Biochemist: How does a small helical protein grip a surface that mixes hydrophobic side chains, exposed backbone and charges of both signs? That is the problem at this site on the ATP-dependent RNA helicase DbpA, from Pseudomonadota.

The target sequence, possibly a single domain, is: MPASLDRDDSFTLEAEMVTIQLDAGRKNKLRPGDILGALTGDAGLDGADIGKIDIFDMSSYVAVSKSALRQAMNYLADGKVKGRAIRARKIR

The starting minibinder is: MSEARRILHRIIRRLRRRAPELYREAQRLERMLSDEEVVLALRIYDVARRELQEGYSEEDVNEFLEDFEEKHGGTTVRLVRILLKA

Co-folded model of the target and the binder:
């Protein structure tokens, strides 16, 4: 896919967001859709509460609004992403 | 107009000449959605687009979209499917 100005559909709607690190990445078959689905589904977050999702080989990162951070972390403490319990922690 | 709707309009304008029926449909769907639902549509769109770029098949992405349709409603996901054609 070309990286032309007309095809750069990335956007930032985040204000006062905090990043959560997950101890799973591409090599664990984790997809961005798995993270978005868990957070907007069972965890109950709104789309506006979720920012950029980055997947690396062994870890991944999702931005969440400050107001939703506790809800997201409470879910991730006992819930599942992609059917698995994945360790999560707040970072800056 | 919200920033999310500005972004949405930028994307769907690509369809205006090439696929005017889809352009009009996207405009109708947008009017049915709250600001929060437009943001969700953009997030789903961004995720689906990244998965296609990473080599997931259209069938894999469609299964993901069907899961979202069950959870969040058909209007939101129909808009996402149009955005993926833009």
């Amino acid at each position: 896919m070309p990286a032309s100005l007309d095809r750069d559909d990335s956007f930032t709607l985040e204000a006062e967001m905090v990043t959560i690190q997950l101890d799973a990445g591409r090599k664990n078959k984790l997809r961005p859709g798995d993270i978005l689905g868990a957070l907007t589904g069972d965890a109950g977050l709104d789309g506006a509460d979720i920012g950029k999702i980055d997947i690396f080989d062994m870890s991944s990162y999702v931005a969440v609004s400050k107001s939703a951070l506790r809800q997201a972390m409470n879910y991730l403490a006992d819930g599942k992403v992609k059917g698995r319990a994945i360790r999560a922690r707040k970072i800056r | 107009m919200s920033e999310a709707r500005r972004i949405l309009h930028r994307i769907i304008r690509r369809l205006r000449r090439r696929a005017p029926e889809l352009y009009r449909e996207a405009q109708r769907l947008e009017r049915m959605l709250s600001d929060e639902e437009v943001v969700l549509a953009l997030r789903i769109y961004d995720v689906a687009r990244r998965e296609l770029q990473e080599g997931y098949s259209e069938e894999d992405v469609n299964e993901f979209l069907e899961d979202f349709e069950e959870k969040h409603g058909g209007t939101t996901v129909r808009l996402v499917r149009i955005l993926l054609k833009a």

Structural biologist: It has to bury nonpolar surface while giving polar groups partners to replace the water they lose. Every structure and outcome here reflects a computed picture of the interface, with nothing measured at the bench. Each round makes a substitution in the best design so far, the incumbent, and is judged against it.

Biochemist: What happens on changing the binder's glutamate 51 to tyrosine, in helix 3?

Structural biologist: Predicted affinity is lower. Glu51 lies against the target's Arg31 and Pro32, forming a salt bridge with Arg31 and a hydrogen bond to the Gly33 backbone. The variant cannot be placed reliably, so the lost charge pairing is only a likely cause.

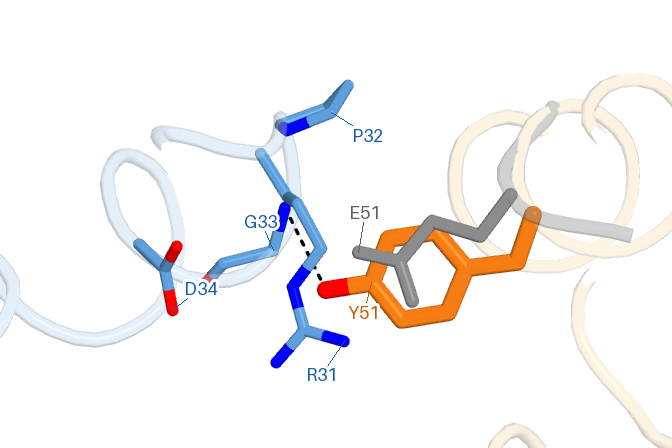
Glutamate 51 to tyrosine, with the old side chain gray, the new one orange, and target Arg31, Pro32, Gly33 and Asp34 blue. Only one of the repeated predictions is pictured each time, with dashes for its possible hydrogen bonds; only those that persist from model to model count as bonds in the text.

Biochemist: And valine 61 to tryptophan, in helix 4?

Structural biologist: That is a poorer predicted binder. Val61 only grazes target Arg31, so lost contacts explain little. Tryptophan's position is uncertain, though its bulk may disturb neighbouring packing.

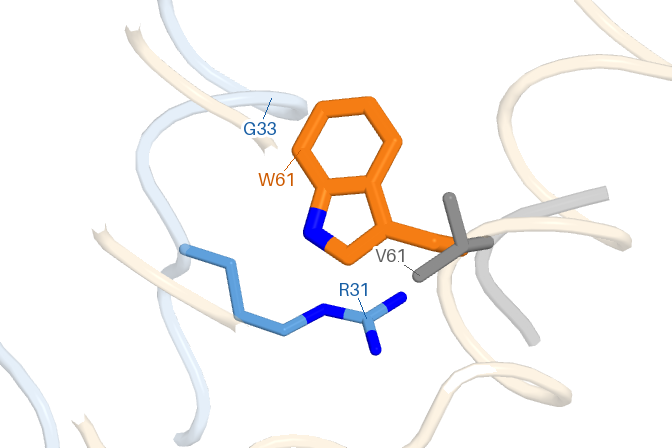
Valine 61 to tryptophan, with target Arg31 and Gly33.

Biochemist: What about phenylalanine 68 to tryptophan, in the same helix?

Structural biologist: It is predicted to be strongly deleterious. Phe68 rests on Leu36 and Gly37 in a target helix. Glycine lets a ring come close to the backbone, and the larger indole may not fit there, but no dependable structure emerges to confirm it.

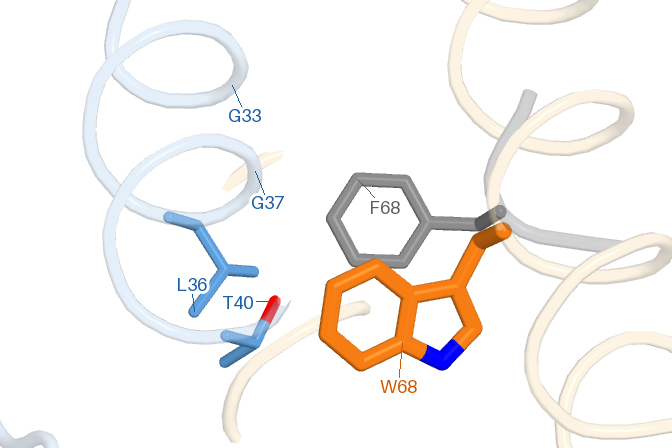
Phenylalanine 68 to tryptophan, with target Gly33, Leu36, Gly37 and Thr40.

Biochemist: How does aspartate 60 to tyrosine fare, also in helix 4?

Structural biologist: The substitution is predicted to be harmful. Asp60 makes only glancing contact with target Arg31, and tyrosine's contacts are unresolved. Perhaps an acid suits that positive neighbourhood better than a bulky ring.

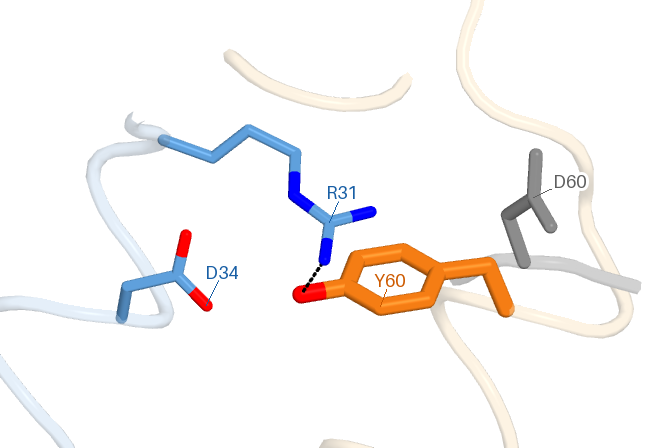
Aspartate 60 to tyrosine, with target Arg31 and Asp34.

Biochemist: Back in helix 3, what of valine 47 to phenylalanine?

Structural biologist: Predicted affinity is far lower. Val47 nestles against the target's Pro32 and Leu36, a nonpolar match. The variant has no trustworthy bound arrangement; my inference is that the ring needs more room than this patch offers.

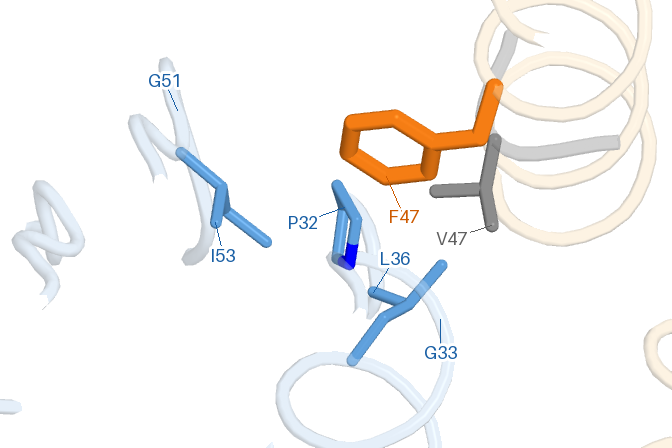
Valine 47 to phenylalanine, with target Pro32, Gly33, Leu36 and Ile53.

Biochemist: And arginine 43 to leucine, a helical turn away?

Structural biologist: This gives a poorer predicted binder. Arg43 lies along target Phe11, Leu36 and Gly51 and hydrogen bonds to the Ile50 backbone. Leucine's placement is unclear, but its side chain is shorter and cannot donate that bond, which probably matters.

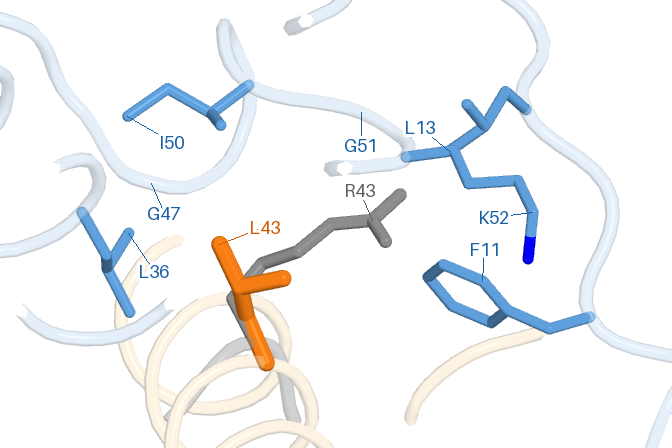
Arginine 43 to leucine, with target Phe11, Leu36, Ile50 and Gly51.

Biochemist: What does tyrosine 56 to glutamate do, in the loop between those helices?

Structural biologist: It is predicted to be very harmful, so the starting design remains the incumbent. Tyr56 leans on target Arg31. Glutamate could in principle pair with arginine, yet the complex is not modelled with confidence. The ring's broad surface may be worth more here than a charge.

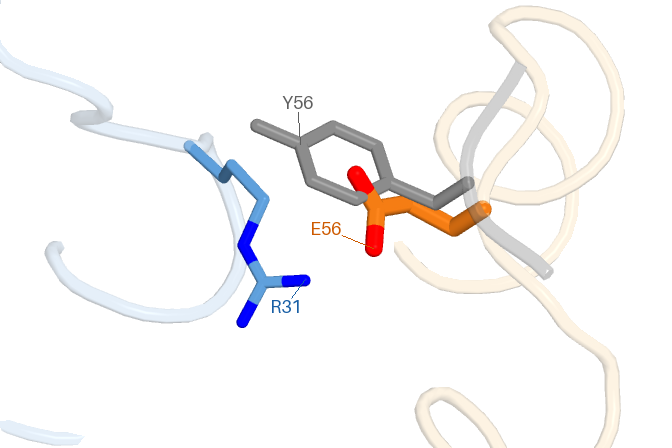
Tyrosine 56 to glutamate, with target Arg31.

Biochemist: What about isoleucine 7 to histidine, in helix 1?

Structural biologist: That is a far better predicted binder, and it becomes the incumbent. Ile7 touches target Phe11; histidine keeps that contact and adds a hydrogen bond to the Asp9 backbone. Elsewhere, binder Ala4 meets Phe11, binder Asp46 meets target Ser10, and binder Arg43 bonds to the Phe11 backbone while giving up its packing against target Gly51. A ring that can both pack and hydrogen bond plausibly helps seat this target loop.

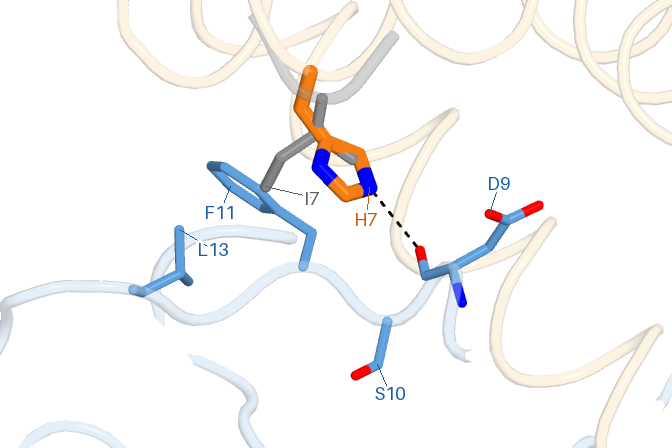
Isoleucine 7 to histidine, with target Asp9, Ser10, Phe11 and Leu13.

Biochemist: With His7 carried forward, how does glutamate 51 to tryptophan do?

Structural biologist: Predicted affinity is much lower. Tryptophan cannot reproduce the salt bridge to target Arg31, and no reliable geometry shows what becomes of the Pro32 and Gly33 contacts. Together with the tyrosine result, this suggests the position needs its carboxylate, lacks room for rings, or both.

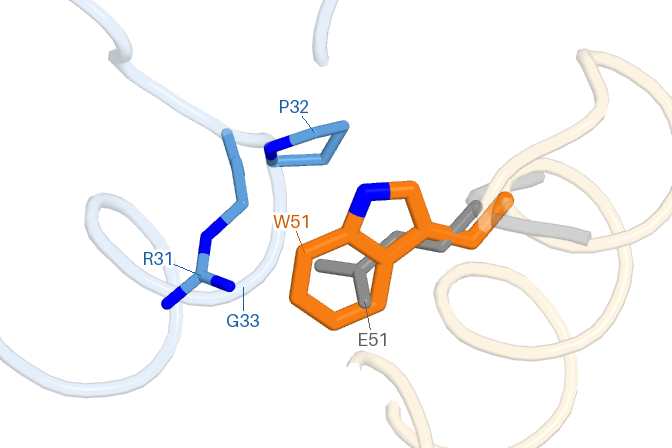
Glutamate 51 to tryptophan, with target Arg31, Pro32 and Gly33.

Biochemist: And glutamate 36 to lysine, early in helix 3?

Structural biologist: It is predicted to be beneficial, and Lys36 joins the incumbent. Glu36 has no lasting contact with the target, whereas lysine lies against the target's Asp46 and forms a salt bridge with it. Complementing that acid probably explains the gain.

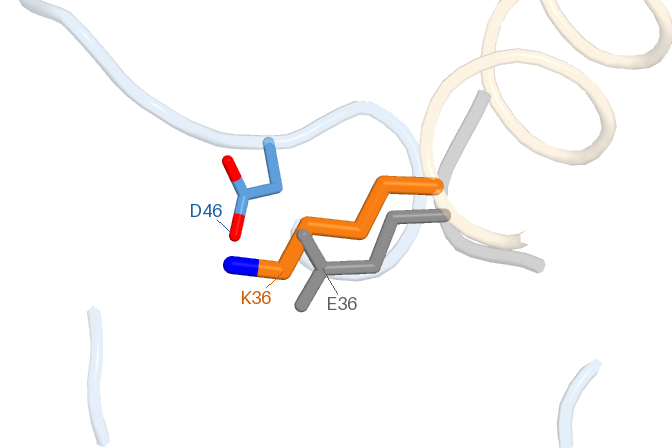
Glutamate 36 to lysine, with target Asp46.

Biochemist: What comes of aspartate 60 to glutamate?

Structural biologist: This round is predicted to be neutral, and Asp60 stays. In the current design, either residue hydrogen bonds to target Arg31 through its own backbone. With that bond and the charge preserved, a little extra length seems tolerable where tyrosine is not.

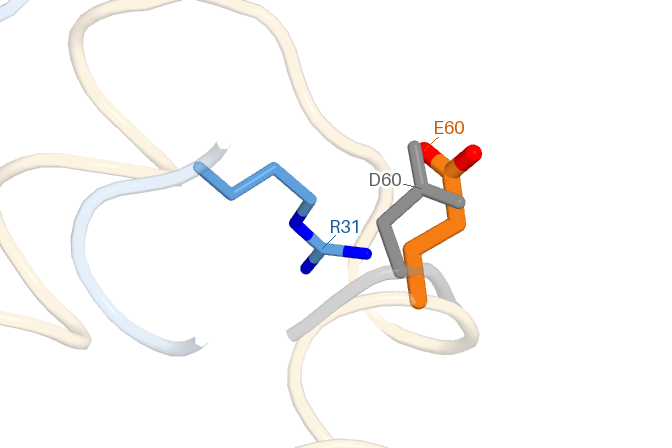
Aspartate 60 to glutamate, with target Arg31.

Biochemist: How about valine 47 to leucine?

Structural biologist: The variant is a poorer predicted binder. Leucine still covers target Pro32 and Leu36, and binder Phe68 and Lys71 gain contacts with target Gly33 and Gly37, respectively. However, binder Glu51 stops packing against Arg31 and Pro32, and binder Asp46 leaves target Ser10. Even modest extra bulk appears to shift the interface.

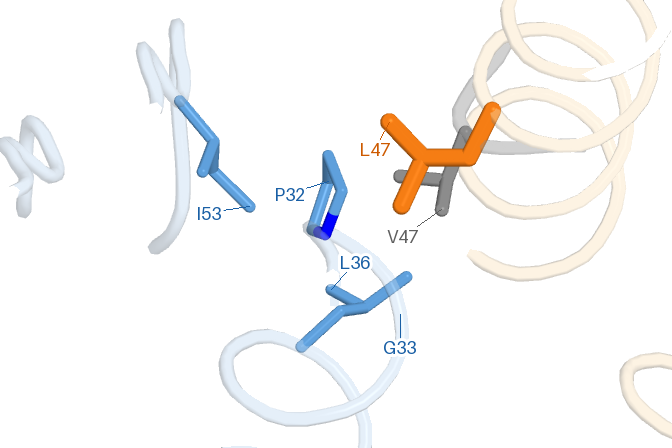
Valine 47 to leucine, with target Pro32, Gly33, Leu36 and Ile53.

Biochemist: And arginine 18 to glutamate, in helix 1?

Structural biologist: It is predicted to be harmless but brings no gain, so Arg18 remains. Arginine just brushes target Ala3, and glutamate finds no steady partner. Charge seems to matter little at this fringe.

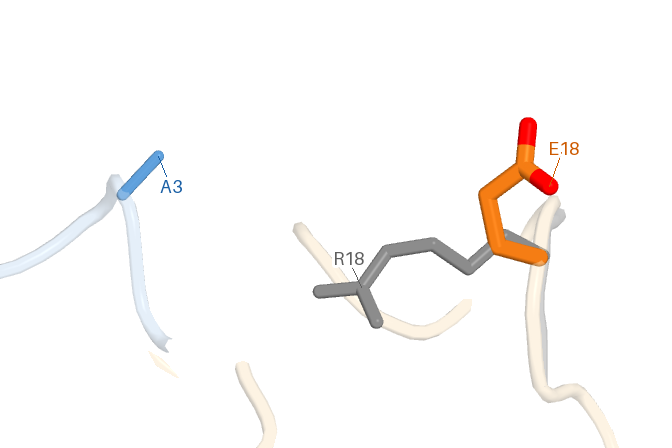
Arginine 18 to glutamate, with target Ala3.

Biochemist: What happens with valine 47 to lysine?

Structural biologist: That is predicted to be severely deleterious. Where lysine would lie is uncertain, but taking valine's place against target Pro32 and Leu36 would bring a long, charged chain onto nonpolar surface. Phenylalanine, leucine and lysine together point to a preference for something compact and hydrophobic.

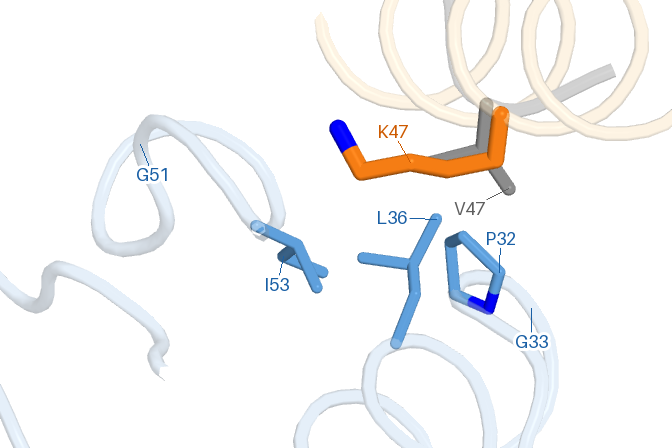
Valine 47 to lysine, with target Pro32, Gly33, Leu36 and Ile53.

Biochemist: What of arginine 50 to glutamine, further along helix 3?

Structural biologist: Predicted affinity is higher, and Gln50 is carried forward. Arg50 hydrogen bonds to the target's Ile53 backbone and forms a salt bridge with Asp54. Glutamine drops the bridge, keeps the backbone bond and settles against target Pro32. Meanwhile, binder Arg43 swaps its bond to the target backbone at Phe11 for one at Gly51, binder Arg49 is no longer close to the like charge of target Arg7, and binder Leu52 loses touch with target Pro2. Closer fit and less repulsion may outweigh the losses.

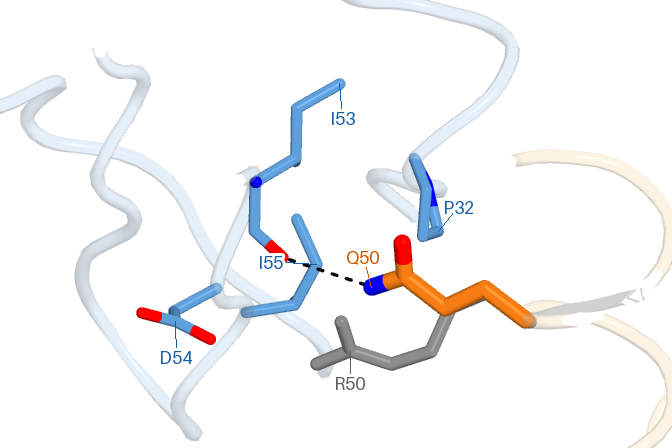
Arginine 50 to glutamine, with target Pro32, Ile53, Asp54 and Ile55.

Biochemist: And lysine 71 to arginine, in helix 4?

Structural biologist: Predicted affinity is essentially unchanged, so the incumbent keeps Lys71. Lysine skims target Gly37 and Gly41, while arginine rests on Gly37 and hydrogen bonds to its backbone. The contacts alone do not explain why this brings no benefit.

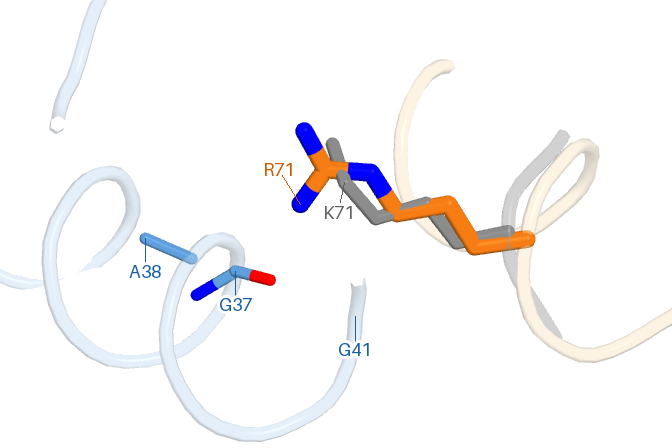
Lysine 71 to arginine, with target Gly37, Ala38 and Gly41.

Biochemist: How does leucine 40 to valine fare, in helix 3?

Structural biologist: It makes a much poorer predicted binder. Leu40 presses against target Thr40, whereas valine only grazes target Asp46, Gly47 and Ala48. Binder His72 also loses its packing and hydrogen bond with Thr40, and binder Arg43 leaves Gly47, although binder Phe64 gains contact with target Leu36. Leucine's reach probably supports this whole region.

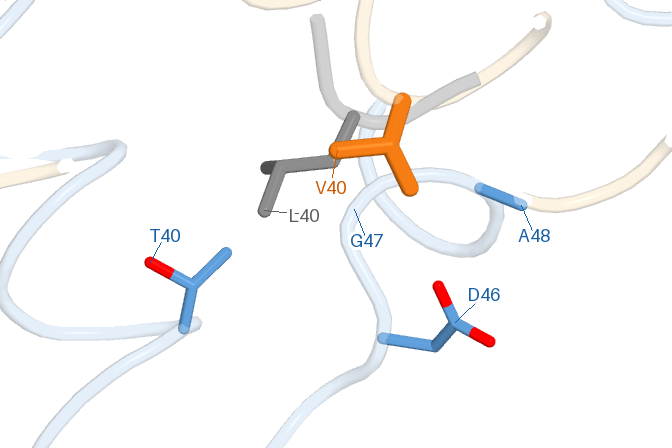
Leucine 40 to valine, with target Thr40, Asp46, Gly47 and Ala48.

Biochemist: What about the binder's own aspartate 46 to arginine, in the same helix?

Structural biologist: The substitution is predicted to be deleterious and is not kept. Aspartate sits against target Ser10 and hydrogen bonds to the Phe11 backbone; arginine scarcely reaches target Thr12. Binder His7 loses its bond to target Asp9, and binder Ile11 its packing there. Binder Arg14 is no longer near the like charge of target Arg7, but that relief apparently cannot offset a looser hold on the loop.

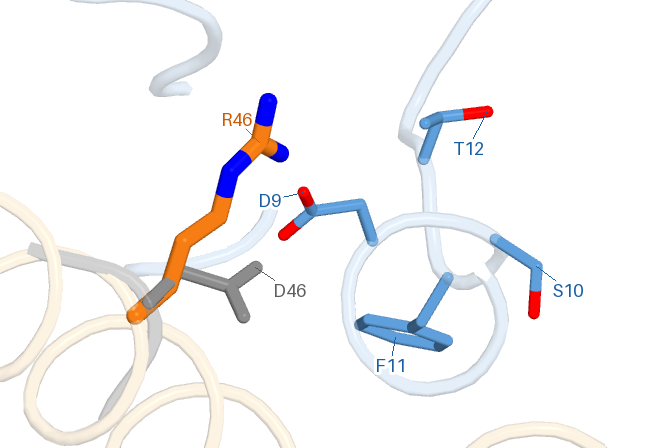
Binder aspartate 46 to arginine, with target Asp9, Ser10, Phe11 and Thr12.

Biochemist: Which design comes out best overall?

Structural biologist: The one combining isoleucine 7 to histidine, glutamate 36 to lysine and arginine 50 to glutamine. It is a far better predicted binder than the start, with a confidently modelled interface.

Its sequence is: MSEARRHLHRIIRRLRRRAPELYREAQRLERMLSDKEVVLALRIYDVARQELQEGYSEEDVNEFLEDFEEKHGGTTVRLVRILLKA

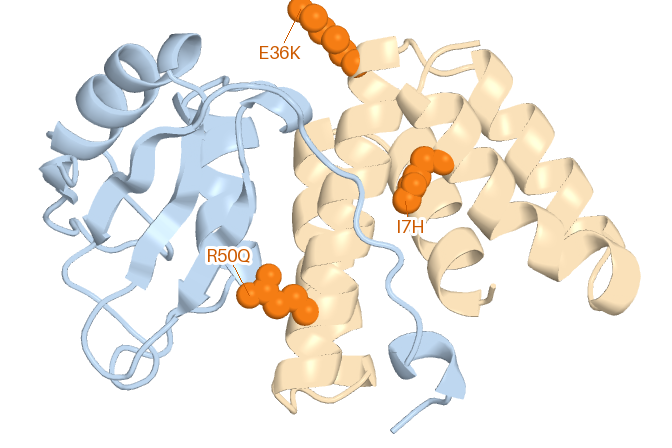
The whole final complex, with the target pale blue, the binder pale orange and side chains that differ from the start as orange spheres.

Biochemist: So what does this target want from a binder?

Structural biologist: The predictions favor an interface centred on helix 3, with helices 1 and 4 alongside. At the target loop around Asp9 and Phe11, they favor side chains that both pack and bond to backbone, namely binder His7 and Asp46. Binder Val39 and Leu42 also cover Phe11, while Arg14 and Tyr45 engage Asp9, though no round tests these.

Around the target helix running from Pro32 past Thr40, size appears decisive: the favored binder residues are compact Val47, longer Leu40 and the plain ring of Phe68. For the target backbone from Ile50 to Ile53, the predictions prefer the polar ends of binder Arg43 and Gln50. They also favor well-placed charges, with binder Lys36 facing target Asp46, and binder Glu51 meeting target Arg31 alongside the ring of Tyr56.

They argue against large aromatics at binder positions 51, 60 and 61, enlarging Val47 or Phe68, shortening Leu40, making Arg43 nonpolar, reversing the charge of Asp46, and trading Tyr56 for an acid. Throughout, a side chain's fit with its neighbours seems to matter more to predicted affinity than simply adding bulk or another bond.